The target is a DUF4865 domain-containing protein from Pseudomonadota, and the sequence used may represent a single domain of it.

Target sequence: MIAMQYSLVFPADYDMTIIERRIRDKGPLLDGFPHLRFKAYLSARKDEIDFASPENLYAPFYLWDRPDGVSNFLTGPGFAQLTKDFGWPSVDIWLIWHSVVAVDVADARFASRHVEAISPYRDLTELKNESIRWAKSDSPKGALAVVVGFDPKGWRLERFQLWRSAPSPSDVADQIYRVGHVSEGPQA

Starting minibinder, 65 residues: MTREEILEEFEEDRREYLEELRELRERFGPGPSQEEFERSLDYKMAENFFYEGLDGFLAKLEAVS

Predicted starting complex, target first:
Amino acid sequence: MIAMQYSLVFPADYDMTIIERRIRDKGPLLDGFPHLRFKAYLSARKDEIDFASPENLYAPFYLWDRPDGVSNFLTGPGFAQLTKDFGWPSVDIWLIWHSVVAVDVADARFASRHVEAISPYRDLTELKNESIRWAKSDSPKGALAVVVGFDPKGWRLERFQLWRSAPSPSDVADQIYRVGHVSEGPQA
Amino acid sequence: MTREEILEEFEEDRREYLEELRELRERFGPGPSQEEFERSLDYKMAENFFYEGLDGFLAKLEAVS
Repeated sequence: MIAMQYSLVFPADYDMTIIERRIRDKGPLLDGFPHLRFKAYLSARKDEIDFASPENLYAPFYLWDRPDGVSNFLTGPGFAQLTKDFGWPSVDIWLIWHSVVAVDVADARFASRHVEAISPYRDLTELKNESIRWAKSDSPKGALAVVVGFDPKGWRLERFQLWRSAPSPSDVADQIYRVGHVSEGPQA
Repeated sequence: MTREEILEEFEEDRREYLEELRELRERFGPGPSQEEFERSLDYKMAENFFYEGLDGFLAKLEAVS
């Protein structure tokens, strides 16, 4: 499995409800996409009351069953058009140390993301084991998805969760999102 | 889904997209050029969602071929 995310930043005065409506109306069109475990259509708003984002964002998060899913998406017409409209983005790629996805993941309404640096020469076996213990702990309990990924290019660790209810803003997230839709691929 | 059903869904999505562009153009106003409209965030987001839906339709068509 491999995770992928890119982020589009919108002006502070952009009406983000337009993005939320389009997600609701168009998100289901990607349901059943090959090799997709899920795509969470994430948005964040600077004017959120309890978990204001630093930026207005549209930042879909993808969990792929195979690396082929990433390659097929990035070479497709959707990503090609995105780059024409918004420029050449950084695309975050996360190798998966652990993932759990609930049967009812499509009920998600919120997401939380935490990214931390991996210190040079950190014991990676122990870090992986600690991260799996965290994923099984009470901290993400009740999450509809728990994803632990790492990026050896940038030496970063990611903890990503999908939630039915708003997560506590104090607890560990760098970013909280609203989930407008969850697309799932053809699961056996 | 059959190939015909997939194509019908695509045509409906395309019609909705073209109608959305017409409505956005009308709200954008008569003063700015078409080129200025096509650079707007509203136009770009409508277009982005349409092409992402196209990825889905192409994948469905491949699966039934």

The target's site combined hydrophobic residues, including Phe10, Ile23, Leu30, Phe33, Pro77 and Phe86, with the charges of Arg22, Lys26, Lys39 and Asp85. The starting binder engaged it mainly through helix 3, while acidic residues on helix 1 reached Arg22 and Lys26. All structures and binding effects described here were computed, not measured. Each round compared one replacement in the binder with the best design so far, called the reference.

## Round 1: position 16

Replacing glutamate 16 with aspartate had essentially no predicted effect on binding. On helix 1, the glutamate had formed a salt bridge with the target's Lys26, which the shorter aspartate hardly reached. That bridge appeared dispensable, perhaps because binder Asp13 also paired with the lysine. The starting design remained the reference.

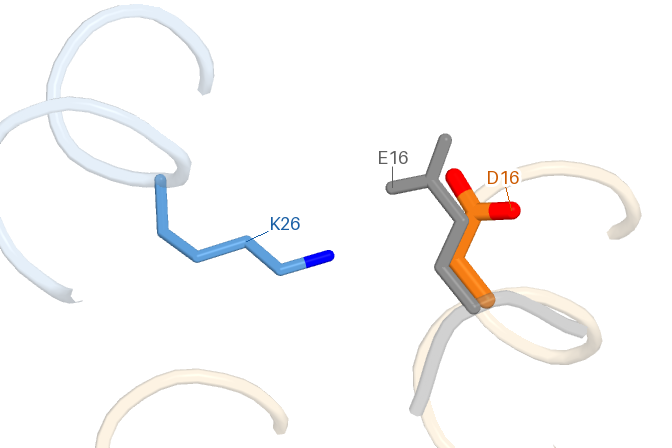
Glutamate 16 to aspartate beside target Lys26, with the old side chain gray, the new one orange and the target blue. In every panel, a dashed line is a polar contact in that particular model; the description keeps to bonds found in a majority of the models.

## Round 2: position 47

The model suggested that changing glutamate 47 to glycine severely hindered recognition of the target. This helix 3 glutamate had lain against target Gln81 and hydrogen-bonded to it, although it sat near the like charge of Asp85. The variant could not be placed reliably and was dropped. Glycine probably cost both side-chain contact and helix stability.

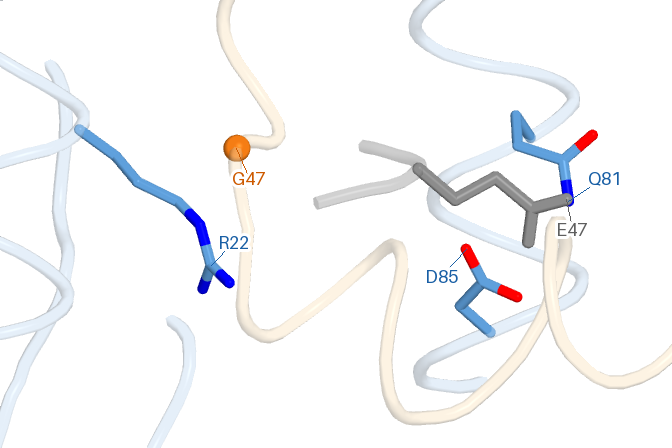
Glutamate 47 to glycine, laid onto the earlier design's pose, with target Arg22, Gln81 and Asp85.

## Round 3: position 24

Changing leucine 24 to glutamate weakened predicted binding. The helix 1 leucine had only grazed target Arg22, whereas the glutamate formed a salt bridge with Arg21. Binder Tyr17 gained contacts with target Arg22 and Lys26, but binder Asp13, Glu16 and Glu20 lost their salt bridges to those residues. The new pairing seemed a poor trade, and leucine stayed.

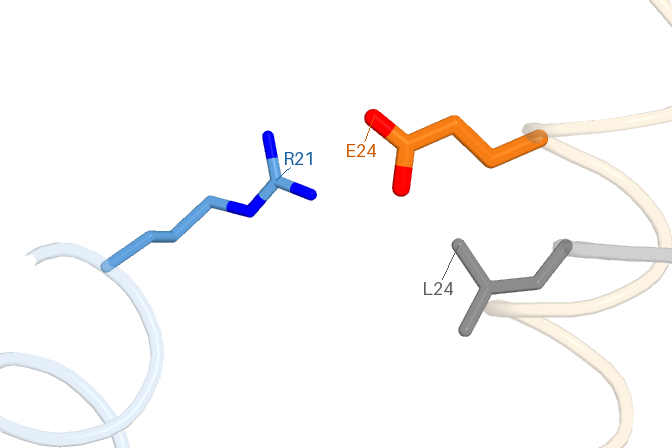
Leucine 24 to glutamate near target Arg21, with the old binder laid onto the new pose.

## Round 4: position 41

The leucine 41 to methionine variant was predicted to preserve affinity. On helix 3, methionine kept the leucine's contacts with target Phe10, Pro11 and Tyr14 and also reached Phe86. The extra reach brought no evident benefit, so the reference was unchanged.

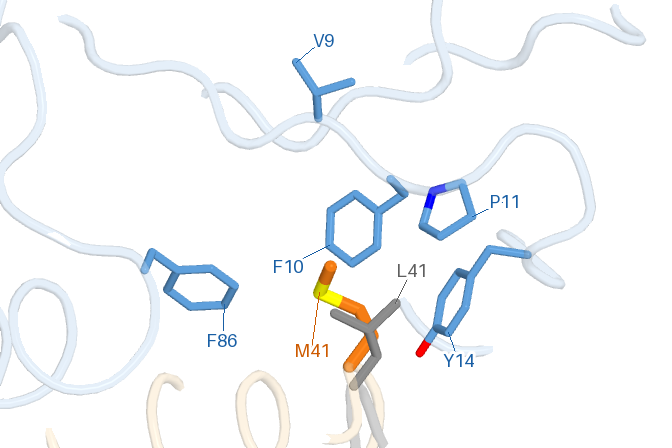
Leucine 41 to methionine among target Val9, Phe10, Pro11, Tyr14 and Phe86.

## Round 5: position 51

Tyrosine 51 to serine was computed to be strongly unfavorable for binding. The tyrosine, on helix 3, had rested against target Pro77 and Gln81, and without it no dependable binding arrangement emerged. Serine retained a hydroxyl but lacked the ring, suggesting that the broad packing surface mattered. Tyrosine was kept.

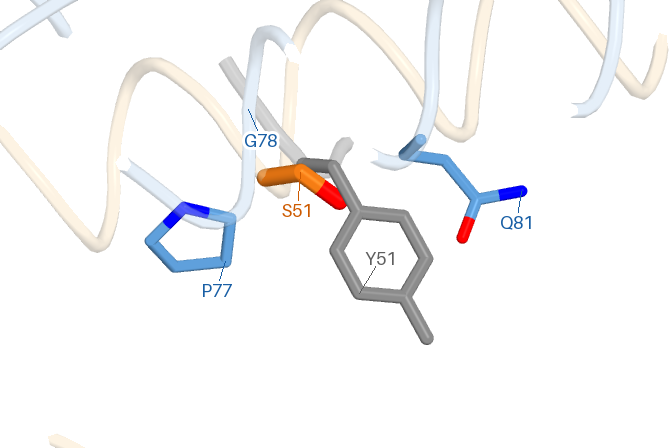
Tyrosine 51 to serine beside target Pro77, Gly78 and Gln81.

## Round 6: position 20

According to the model, changing glutamate 20 to aspartate enhanced recognition of the target. Both acids formed a salt bridge from helix 1 to target Arg22, while binder Asp42 lost a backbone hydrogen bond to that arginine. These contacts did not explain the gain, though a shorter side chain may give up less freedom on pairing. The Asp20 design became the reference.

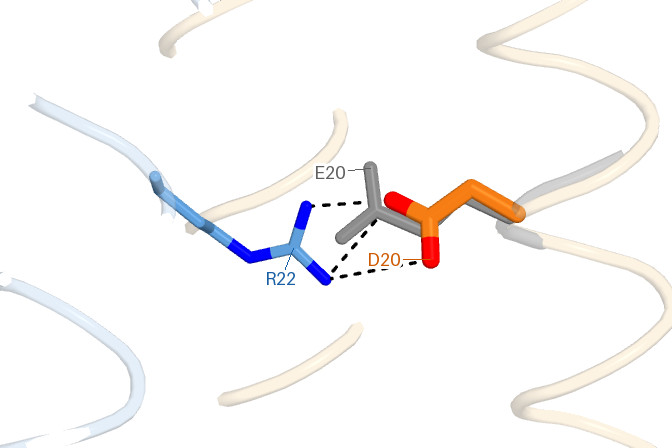
Glutamate 20 to aspartate next to target Arg22.

## Round 7: position 59

Changing alanine 59 to proline weakened modelled binding. Either residue touched target Phe33 and Pro34 from helix 3. In the variant, binder Asp55 also met Phe33, but binder Arg27 came close to the like charge of target Arg21. That repulsion, or proline's tendency to distort a helix, may have caused the decline. Alanine remained.

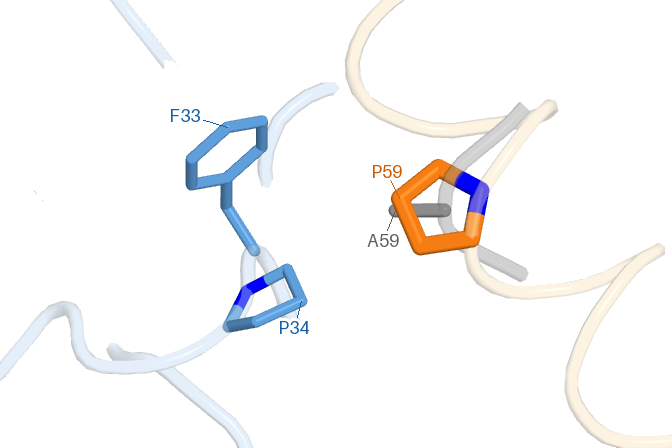
Alanine 59 to proline beside target Phe33 and Pro34.

## Round 8: position 47

The glutamate 47 to threonine variant was predicted to enhance affinity. Threonine gave up the hydrogen bond to target Gln81 but still leaned against it, and placed no negative charge near Asp85. Neighboring binder Asn48 gained contact with Gln81 and hydrogen bonds to Asp85 and the Leu82 backbone. Glycine had also removed the charge, so the likely advantage was relieving repulsion while keeping a side chain. Thr47 joined Asp20 in the reference.

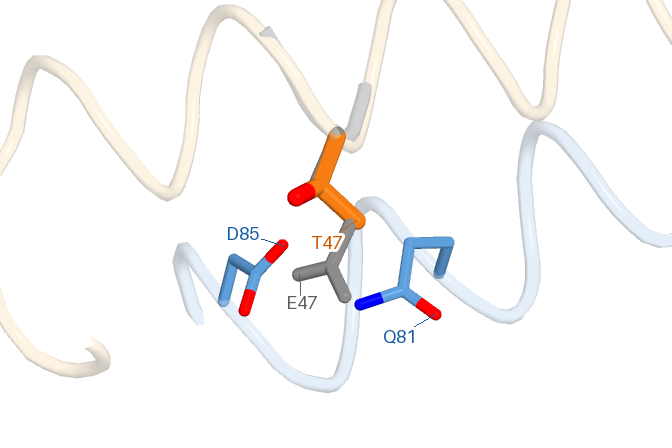
Glutamate 47 to threonine with target Gln81 and Asp85.

## Round 9: position 41

Leucine 41 to proline had little computed effect on binding. Proline still met target Phe10, Pro11 and Tyr14. Binder Met45 and Phe49 gained contacts with target Tyr58 and Tyr41, respectively, while binder Asn48 lost those acquired in round 8. These shifts may have offset each other, and the reference kept leucine.

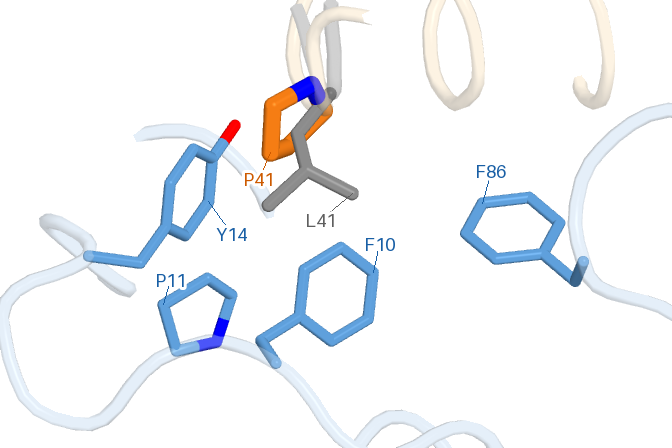
Leucine 41 to proline among target Phe10, Pro11, Tyr14 and Phe86.

## Round 10: position 44

Modelling suggested that changing lysine 44 to serine greatly hindered recognition of the target. Serine still touched target Asp85 and Phe86 from helix 3, but lacked the lysine's hydrogen bond to the Asp85 backbone. Binder Asn48 also lost contact with target Gln81 and Phe86 and its bond to the Leu82 backbone. The long lysine appeared to anchor this stretch and was retained.

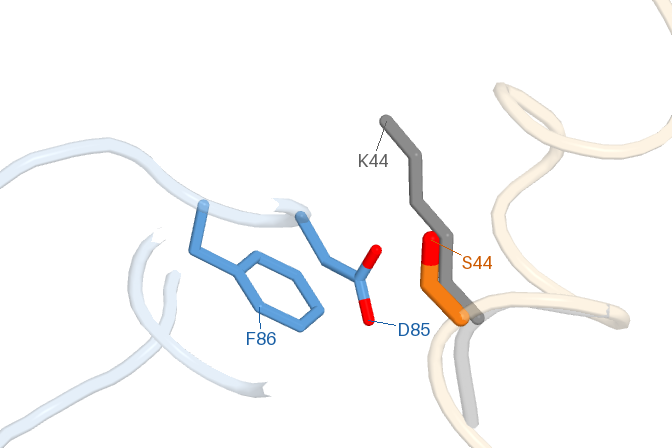
Lysine 44 to serine beside target Asp85 and Phe86.

## Round 11: position 24

Changing leucine 24 to alanine sharply weakened predicted binding. The variant had no trustworthy placement on the target, a result that leucine's marginal contact with target Arg22 could not explain. Since glutamate had also fared worse here, a large hydrophobic side chain may have supported the binder's own fold. Leucine again stayed.

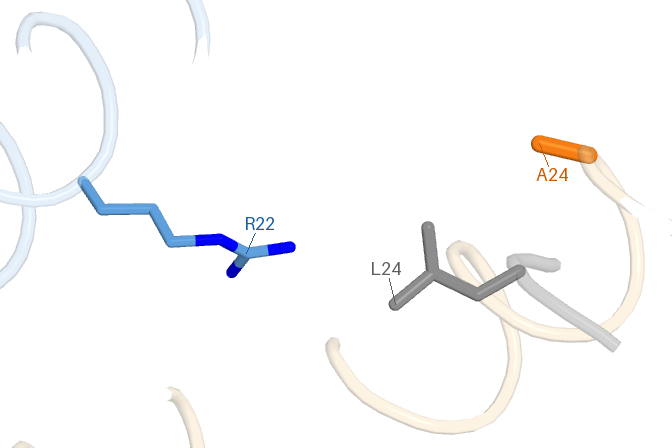
Leucine 24 to alanine, laid onto the earlier design's pose, near target Arg22.

## Round 12: position 51

The tyrosine 51 to phenylalanine variant was modelled as affinity-preserving. Phenylalanine lay against target Pro77 and Gln81 as tyrosine had. Taken with the serine result, this implied that the ring mattered and the hydroxyl was optional. The reference did not change.

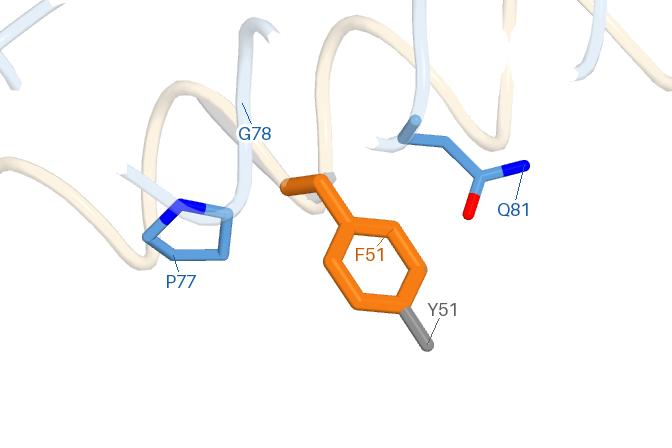
Tyrosine 51 to phenylalanine with target Pro77, Gly78 and Gln81.

## Round 13: position 51

Tyrosine 51 to arginine was predicted to be highly unfavorable for binding. Arginine kept contact with target Gln81 but left Pro77, as did binder Leu54 and Leu58. New hydrogen bonds from binder Lys60 to the backbone of target Leu29 and Asp31 did not compensate. Size alone seemed insufficient, consistent with the way flat aromatic rings stack on proline. The replacement was discarded.

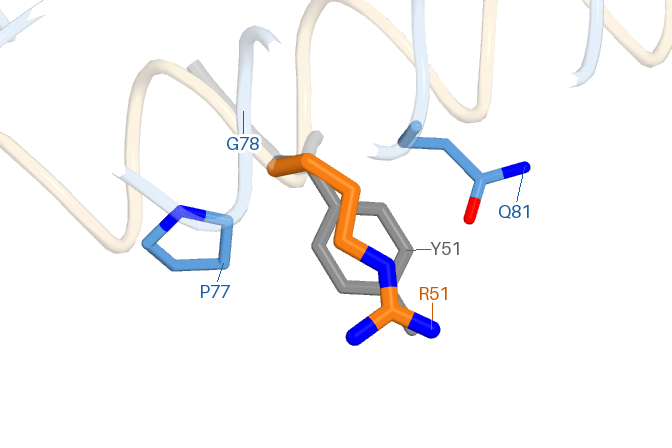
Tyrosine 51 to arginine near target Pro77, Gly78 and Gln81.

## Round 14: position 56

The model indicated that changing glycine 56 to leucine enhanced recognition of the target. Glycine had only skimmed target Leu29, Leu30 and Phe33, whereas leucine settled against Leu30 and Phe33. Binder Asp42, Met45 and Phe49 gained contacts with target Ile18, Tyr58 and Leu30, respectively. Binder Asp13 lost its salt bridge to Lys26, and binder Phe57 and Ala59 parted from Leu29 and Phe33. Filling a hydrophobic gap, and perhaps steadying helix 3, apparently outweighed those losses. Leu56 entered the reference.

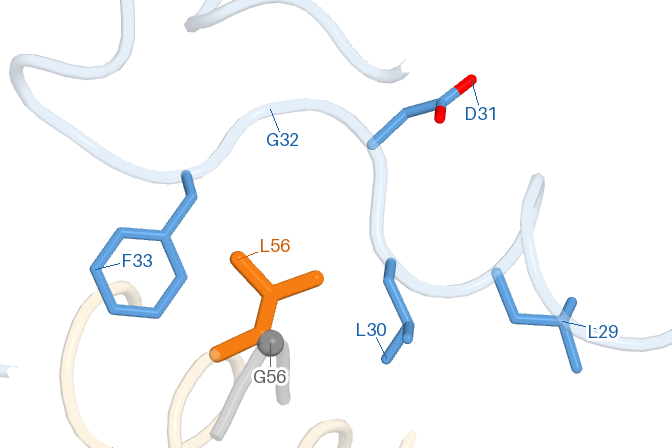
Glycine 56 to leucine beside target Leu29, Leu30, Asp31, Gly32 and Phe33.

## Round 15: position 48

Changing asparagine 48 to leucine had no appreciable effect on predicted binding. This helix 3 position lost its contact with target Gln81 and its hydrogen bonds to Asp85 and the Leu82 backbone. Leucine still lay against Leu82 and Phe86 and added Tyr58, so hydrophobic contact plausibly substituted for polar bonding. Asparagine was kept.

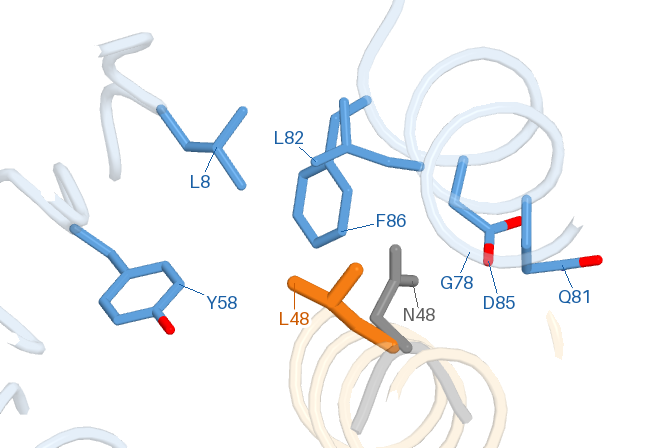
Asparagine 48 to leucine among target Tyr58, Gln81, Leu82, Asp85 and Phe86.

## The resulting design and the target's preferences

The best design carried three replacements: glutamate 20 to aspartate, glutamate 47 to threonine and glycine 56 to leucine. Its predicted binding was far better than that of the starting design, and its interface was modelled with confidence.

Final sequence: MTREEILEEFEEDRREYLEDLRELRERFGPGPSQEEFERSLDYKMATNFFYEGLDLFLAKLEAVS

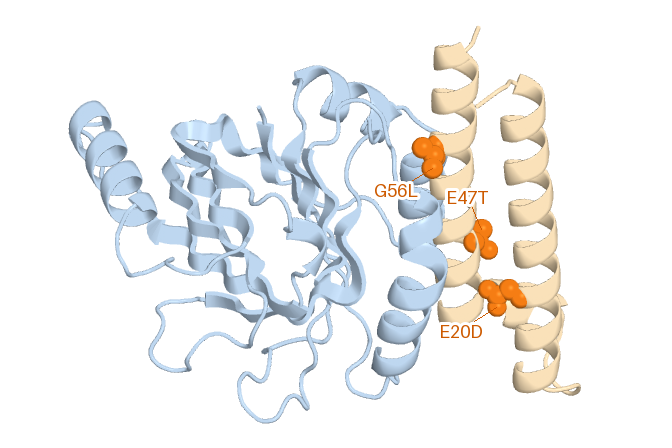
The final complex, with the target pale blue, the binder pale orange and the side chains that differ from the start as orange spheres.

The predictions favored an interface carried by binder helix 3. They preferred an aromatic ring at position 51 against target Pro77, lysine at 44 reaching the Asp85 backbone, leucine at 56 against Leu30 and Phe33, and an uncharged threonine at 47 beside Gln81. On helix 1, they favored aspartate at 20 for target Arg22 and leucine at 24, despite its scant contact. Binder Met45 and Phe49 packed broadly, and Glu52 paired with target Lys39, but none of these was varied.

Binder position 41 tolerated other nonpolar residues, 48 accepted asparagine or leucine, and 16 took either acid. The predictions argued against serine or arginine at 51, serine at 44, glycine at 47, alanine or glutamate at 24, and proline at 59.